Client: A glutamate on a helix of my target, the UPF0102 protein IJ21_21350 from Paenibacillaceae, faces my nanobody. What surrounds it?

Target: MNNEYGRMPSALSRRHVTGRKGEQAALEHLERHGYTIIGRNWRCRSGELDLIATEGDRIVFVEVRSRRSVNRFGTPLESVDVRKQLQVRATAQVFLRARGLEHCKIRFDVIAVIIGPGGEIAELKHIEGAF

Starting nanobody: QVQLVESGGALVQPGGSLRLSCAASGFTVSDSNMRWYRQAPGKEREWVAGIFVASGSISYEDSVKGRFTISRDDARNTVYLQMNSLKPEDTAVYYCAANVALESIRGLAKTYWGQGTQVTVSS

Backbone model:
Amino acid sequence: MNNEYGRMPSALSRRHVTGRKGEQAALEHLERHGYTIIGRNWRCRSGELDLIATEGDRIVFVEVRSRRSVNRFGTPLESVDVRKQLQVRATAQVFLRARGLEHCKIRFDVIAVIIGPGGEIAELKHIEGAF
Amino acid sequence: QVQLVESGGALVQPGGSLRLSCAASGFTVSDSNMRWYRQAPGKEREWVAGIFVASGSISYEDSVKGRFTISRDDARNTVYLQMNSLKPEDTAVYYCAANVALESIRGLAKTYWGQGTQVTVSS
């Protein structure tokens, strides 16, 4: 269709771009609101943590959910199923042990991001203590 | 020890310009989120501008966008706030703030504040 210079990106490529845009938007949101980012896409055998931030003496683990505005149907974007919640909690404990932060106050948040047709951030919702 | 020292506040007429400086010691400004805040008489302290490490971005409070510019001189370990087209409502004490990593607790940071510098915009 619009391919004078090549084919349109695949659906998987667009999902990766949407995910990266959502994570960047969430990171910028956190920094503007007084958080300091101390980890991104932190992985271990138990799973992955999207963003890890500090707010004062609290460590906040942030699950980032992104979707393009044309795909708004289905389960609410901020919703995280129980299996994912358990995986994130287990992975967070591994992170805390690795950094010697096991006794710090912690919180689990969700940031839900809707990407508009032009690639702009159409909506951003930050749910503190989502699980 | 961490210190932040603001300077450059003055009395200016509406439409005028000032440049505030925040000289930092005890840490490297390029490794820390650096922010300017202001507090007008009888009001709560409000965020004005910031340079952020993780995102690599600069951001401004809406009322100062296009008039104020935050910048950083890594060689001098100093952050600036260039304020143009000043208005009476910009009258406030301006504070520099830094999030500095704590050596004793990995992954945590503490916010340090300067003493503030007074900006007064009045005819």
């Amino acid at each position: 269709m619009n391919n004078e210079y090549g084919r349109m990106p695949s659906a998987l490529s667009r999902r990766h771009v949407t995910g990266r845009k959502g994570e960047q938007a969430a990171l910028e949101h956190l920094e503007r609101h007084g958080y300091t980012i101390i980890g991104r896409n932190w992985r271990c055998r138990s799973g992955e943590l999207d963003l890890i931030a500090t707010e004062g003496d609290r460590i906040v683990f942030v699950e980032v959910r992104s979707r393009r505005s044309v795909n708004r149907f289905g389960t609410p974007l901020e919703s995280v199923d129980v299996r994912k919640q358990l995986q994130v909690r287990a992975t967070a404990q591994v992170f805390l042990r690795a950094r010697g932060l096991e006794h710090c106050k912690i919180r689990f948040d969700v940031i839900a991001v809707i990407i508009g047709p032009g690639g702009e951030i159409a909506e951003l919702k930050h749910i503190e203590g989502a699980f | 020890q961490v210190q932040l020292v603001e300077s450059g506040g003055a009395l200016v007429q509406p439409g005028g310009s000032l440049r505030l400086s925040c000289a930092a010691s005890g840490f490297t400004v390029s490794d820390s989120n650096m922010r300017w805040y202001r507090q007008a008489p009888g009001k709560e302290r409000e965020w004005v501008a910031g340079i952020f490490v993780a995102s690599g971005s600069i951001s401004y409070e809406d009322s100062v966008k296009g008039r104020f510019t935050i910048s950083r001189d890594d060689a001098r370990n100093t952050v600036y706030l260039q304020m143009n087209s000043l208005k009476p409502e910009d009258t406030a004490v301006y504070y520099c703030a830094a999030n500095v990593a704590l050596e004793s607790i990995r992954g945590l940071a503490k916010t340090y504040w300067g003493q503030g510098t007074q900006v007064t915009v009045s005819s």

Consultant: That is target E31, numbering each chain sequentially rather than by an antibody scheme. All structures and binding effects here are computed, not measured. Binder R35, A54 and S55 hydrogen-bond to E31, and binder F52 rests against it. Target R32 meets binder F52 and W47, with the like-charged binder K65 nearby. In CDR3, N99 hydrogen-bonds to target T36 and R106 to the backbone of target A98, while L108 lies against target T54, I59 and L101.

Client: What does the first round, F52G in CDR2, do?

Consultant: Predicted binding is far weaker. The phenylalanine ring lies against target E31 and R32, whose side chains offer nonpolar stems beneath their charged tips. Glycine removes that surface, which may be why the model finds no reliable placement for the nanobody. The start remains the working design.

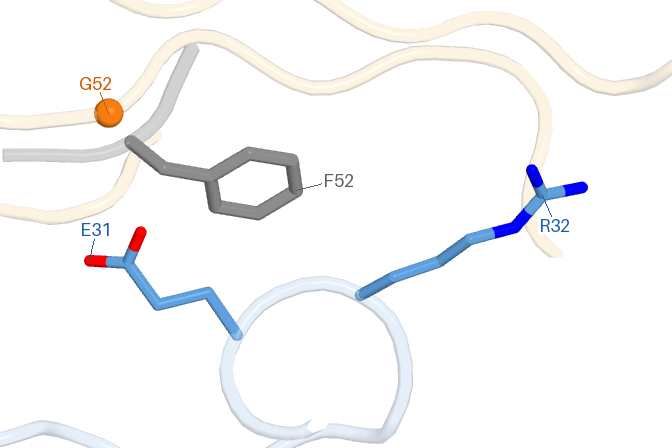
F52G overlaid on the earlier pose, with the old side chain gray, the new residue orange, and target E31 and R32 blue. Only one of the repeated predictions is pictured each time, with dashes for its possible hydrogen bonds; a bond that most other predictions lack is treated as absent in the text.

Client: And N33H in CDR1?

Consultant: It is predicted to be very damaging, so N33 stays. The asparagine only brushes target E31, Y35 and T36, and with histidine the pose becomes uncertain. Perhaps the space is too tight for a ring.

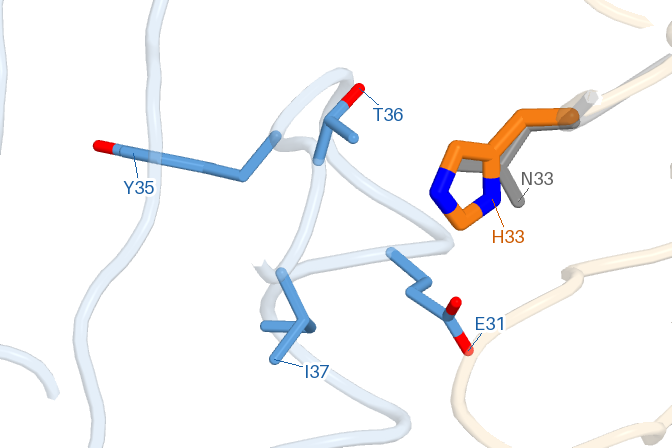
N33H overlaid on the earlier pose, beside target E31, Y35, T36 and I37.

Client: What about S59Q in CDR2?

Consultant: Predicted affinity is higher, and Q59 enters the working design. Serine hardly reaches target R32, whereas the longer glutamine hydrogen-bonds to the backbone of target E28. Binder V53 gains a backbone bond to target E31, and binder S55 and S57 settle against target L27 and E28, respectively. Binder A54 leaves L27, and the bonds from binder N99 and R106 go, but the closer hold on the helix seems to outweigh that.

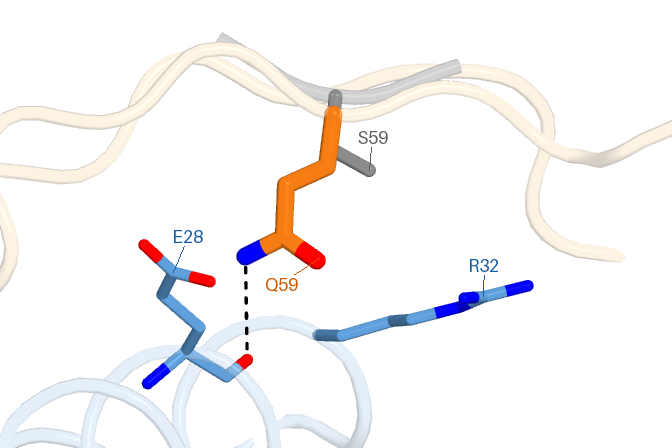
S59Q with target E28 and R32.

Client: How does F52L fare?

Consultant: This variant is much less likely to bind, by the model, and F52 stays. No dependable pose emerges. Leucine is hydrophobic too, so I infer that covering target E31 and R32 takes something like the ring's broad, flat face.

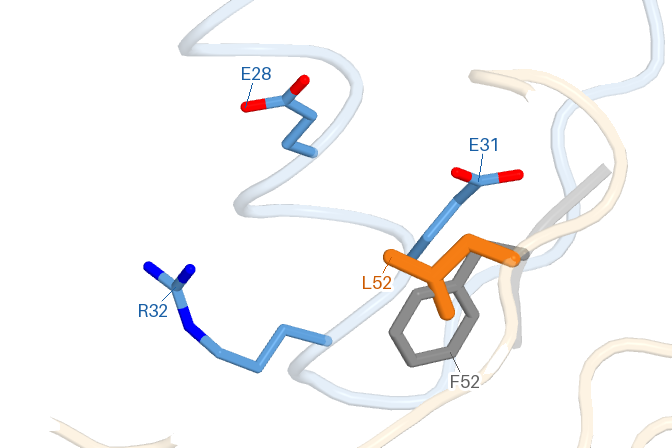
F52L with target E28, E31 and R32.

Client: What happens with S55F in CDR2?

Consultant: It is predicted to impair binding severely and is dropped. The serine nestles against target L27 and E28, bonding to target Q24 and E31 through its backbone and to E31 through its hydroxyl. Phenylalanine lacks the hydroxyl and probably crowds the helix; the model cannot settle on a complex.

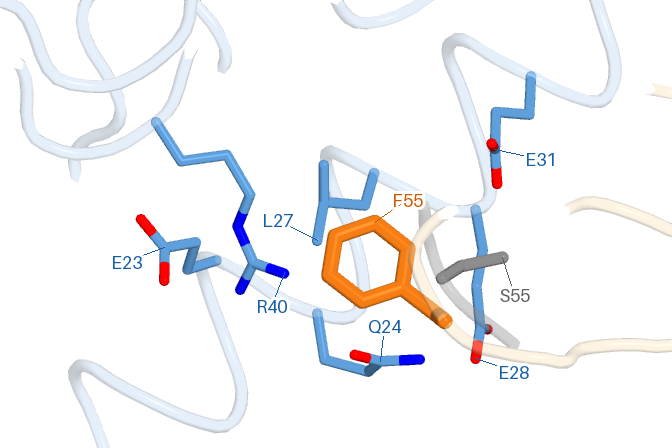
S55F overlaid on the earlier pose, among target Q24, L27, E28 and E31.

Client: And the mutation N33D?

Consultant: It is predicted to be tolerated, with no real change, so the working design keeps N33. Aspartate matches asparagine in size but puts a negative charge near target E31. Other contacts trade off: binder A54 and N99 regain target L27 and T36, while binder F52 loses target R32, and the backbone bonds from binder V53 to E31 and binder S55 to target Q24 disappear.

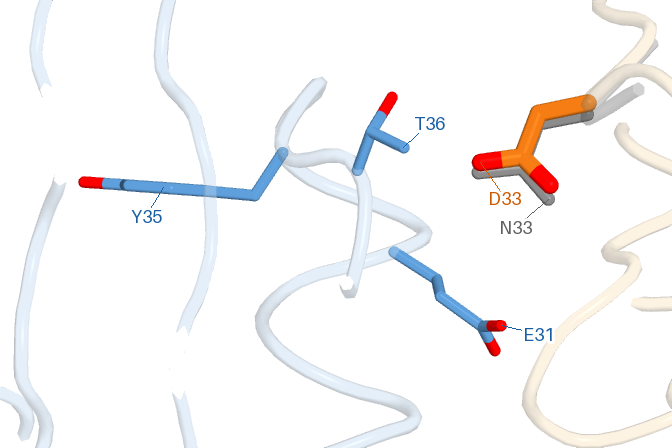
N33D with target E31, Y35 and T36.

Client: What does N99P in CDR3 do?

Consultant: It is predicted to improve binding and is carried forward with Q59. Asparagine by now only grazes target G34 and T36, and proline grazes just T36. Binder Q59 gains packing against target R32, while binder L108 loses target T54. These contacts hardly explain the gain; proline's ring may restrain the loop in a useful shape.

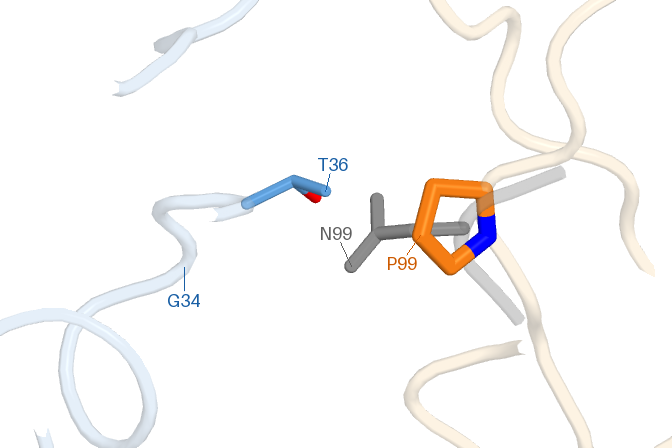
N99P with target G34 and T36.

Client: How about R35Y in CDR1?

Consultant: Predicted affinity is far lower, so R35 stays. Arginine hydrogen-bonds to the backbone of target E31 and lies against target G34, where the helix gives way to a loop. Its flexible, positively charged side chain suits exposed backbone carbonyls. A rigid tyrosine probably cannot imitate that, and it yields no trustworthy pose.

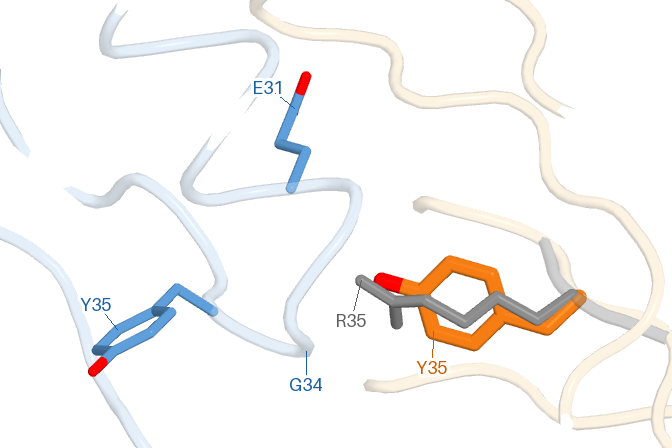
R35Y overlaid on the earlier pose, near target E31, G34 and Y35.

Client: What comes of the round with V100L in CDR3?

Consultant: Predicted binding is much weaker, and V100 is retained. Neither residue keeps a stable contact with the target, so the interface gives no explanation. Valine's compact, branched shape may support the loop from within.

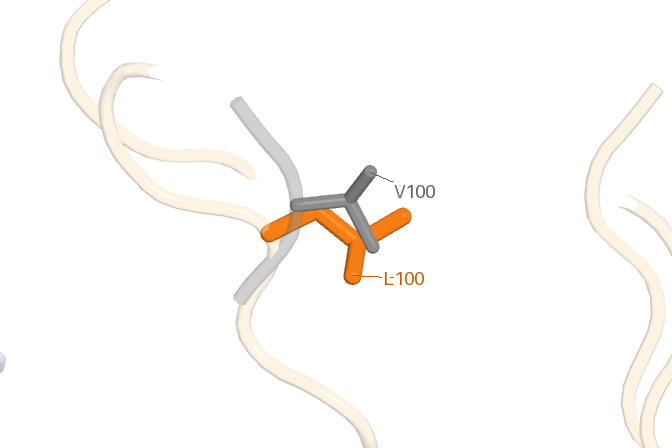
V100L, with no target residue near enough to draw.

Client: And V53I in CDR2?

Consultant: Predicted affinity is about the same, and V53 stays. Both residues hydrogen-bond to target E31 through their backbone, which presumably makes the extra methyl group unimportant.

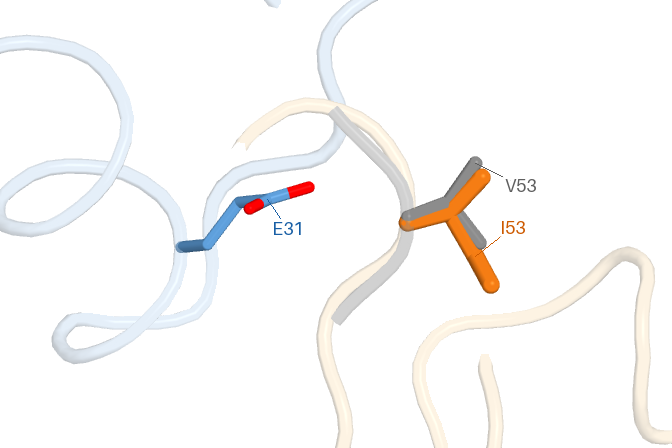
V53I with target E31.

Client: What is the result of N33Q?

Consultant: It is predicted to be strongly damaging and is not kept. In place of asparagine's light touch, glutamine hydrogen-bonds to target T36 and the backbone of target Y35, and binder R35 also bonds to that backbone. Added bonds do not explain a loss. As with histidine, the larger side chain may fit only with strain.

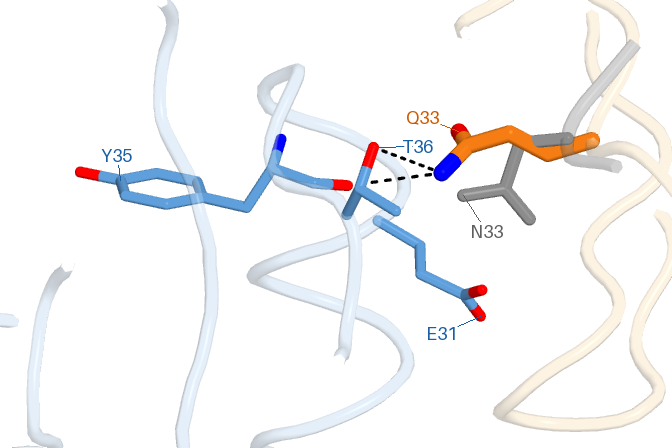
N33Q with target E31, Y35 and T36.

Client: And N33Y?

Consultant: By the model, it is far less likely to bind, so N33 remains. The nanobody has no convincing placement. Histidine, glutamine and tyrosine are all larger than asparagine, while the tolerated aspartate is not, which suggests a size limit.

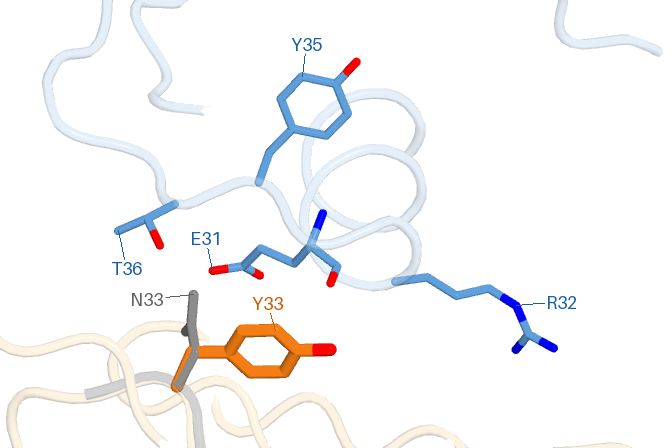
N33Y overlaid on the earlier pose, beside target E31, R32, Y35 and T36.

Client: How does I105L in CDR3 fare?

Consultant: Predicted binding is stronger, and L105 joins Q59 and P99 in the working design. Neither isomer touches the target consistently. Elsewhere, binder R35 gains a bond to the backbone of target Y35, and binder L108 loses target I59. The benefit looks indirect, perhaps through loop shape.

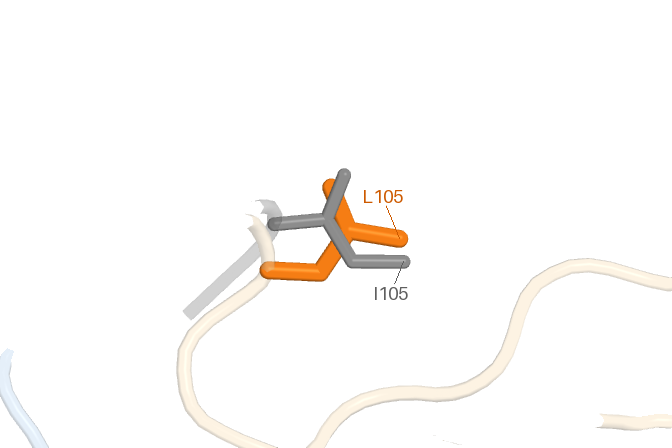
I105L, with no target residue close enough to show.

Client: What about L108A in the same loop?

Consultant: This mutation is predicted to impair binding greatly, so L108 stays. Leucine makes a hydrophobic contact with target L101, whereas alanine just skims target I38 and the nanobody shifts. Binder N33 and Y37 now hydrogen-bond to target E31, and binder R35 forms a salt bridge with it, giving up its backbone bonds and its contact with target G34. The leucine seems to hold the nanobody's orientation.

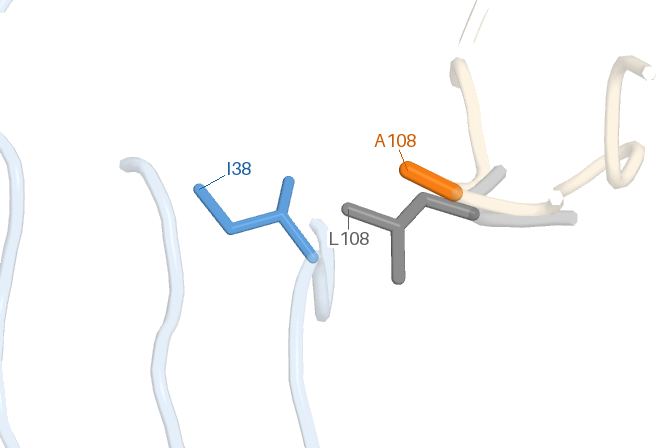
L108A near target I38, with the old binder overlaid on the new pose.

Client: And Q59N?

Consultant: Predicted affinity is much lower, and Q59 is kept. Glutamine here hydrogen-bonds to the backbone of target E28 and to target R32, and also leans on R32. Asparagine preserves only the packing, and the backbone bond from binder Y60 to R32 goes too. The same amide, one carbon shorter, apparently cannot reach.

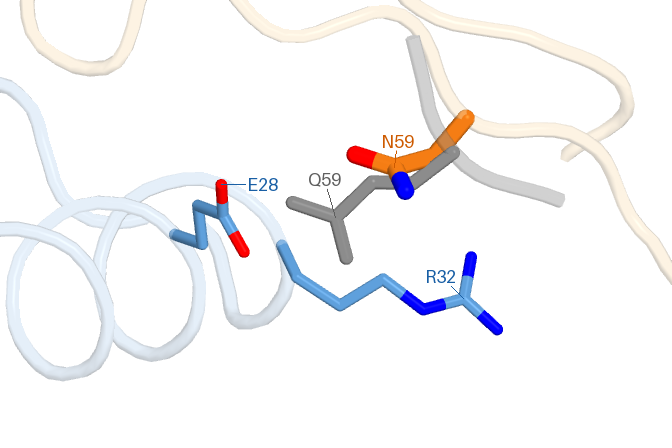
Q59N with target E28 and R32.

Client: What does P99Y do?

Consultant: Predicted binding is far weaker, so proline stays. Where proline scarcely meets target T36, tyrosine lies against it and hydrogen-bonds to target T54 and the backbone of target G56. Binder L108 also regains target I59. The contacts do not account for the result; the bulk, or losing proline's restraint, may disturb CDR3.

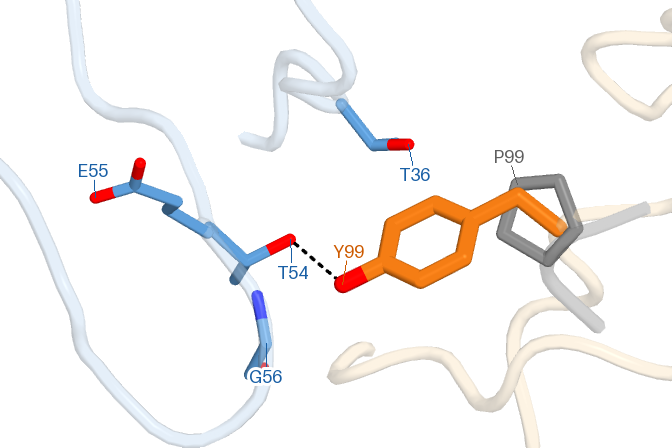
P99Y with target T36, T54, E55 and G56.

Client: How about S57T in CDR2?

Consultant: Predicted binding is essentially unchanged, and S57 stays. Both small residues rest against target E28, and threonine's methyl group seems to fit without adding anything.

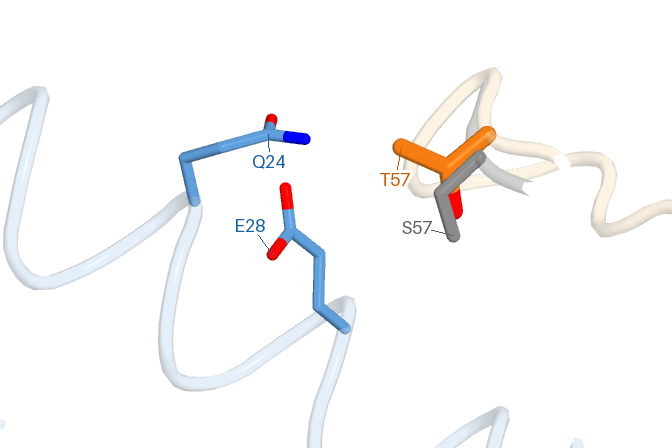
S57T with target Q24 and E28.

Client: And the round with S55G?

Consultant: It is predicted to be highly damaging, and S55 remains. Glycine removes the hydroxyl that bonds to target E31 and the side chain that fits against target L27 and E28, and no reliable pose results. Since phenylalanine also fares badly, the position seems to need a small polar side chain.

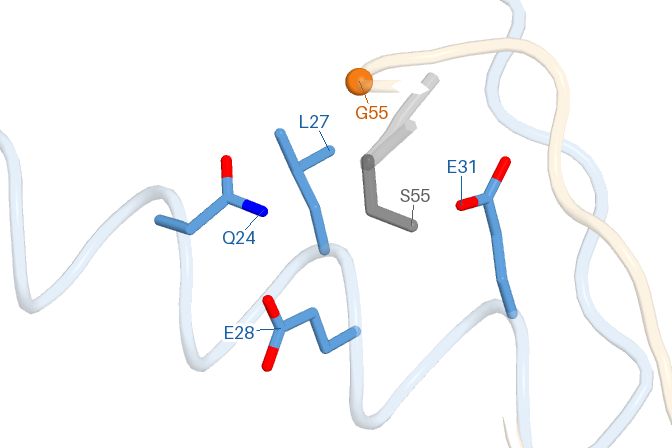
S55G overlaid on the earlier pose, among target Q24, L27, E28 and E31.

Client: Which design is best overall?

Consultant: The one carrying S59Q, N99P and I105L. Its predicted binding is far stronger than the start's, and its interface is modelled with confidence.

Final nanobody: QVQLVESGGALVQPGGSLRLSCAASGFTVSDSNMRWYRQAPGKEREWVAGIFVASGSIQYEDSVKGRFTISRDDARNTVYLQMNSLKPEDTAVYYCAAPVALESLRGLAKTYWGQGTQVTVSS

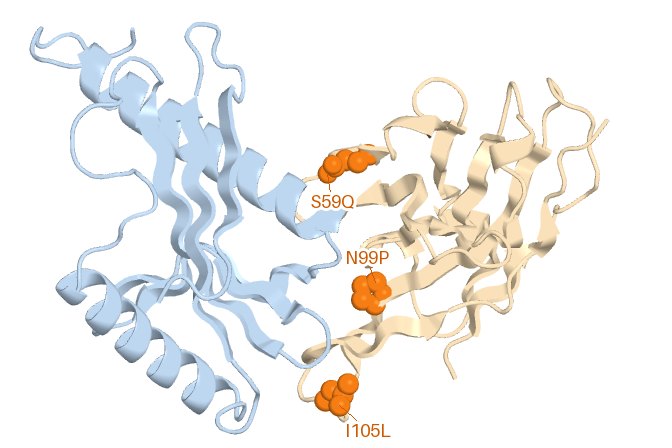
The final complex, target pale blue and binder pale orange, with the S59Q, N99P and I105L side chains as orange spheres.

Client: So what does this target want from a binder?

Consultant: The predictions favor a close fit around target E28, E31 and R32. On the binder, that means an aromatic ring at 52, a small hydroxyl-bearing residue at 55, glutamine's reach at 59, and arginine at 35 for the backbone at the helix's end. A hydrophobic leucine at 108 adds a separate hold on target L101. In CDR3, they prefer P99, V100 and L105, probably for loop shape, while binder positions 53 and 57 accept the conservative swaps tried.

They disfavor enlarging binder positions 33 or 100, placing aromatic rings at 35, 55 or 99, and trimming 52, 55, 59 or 108. Extra hydrogen bonds alone are a poor guide, since N33Q and P99Y both add them and have much lower predicted affinity.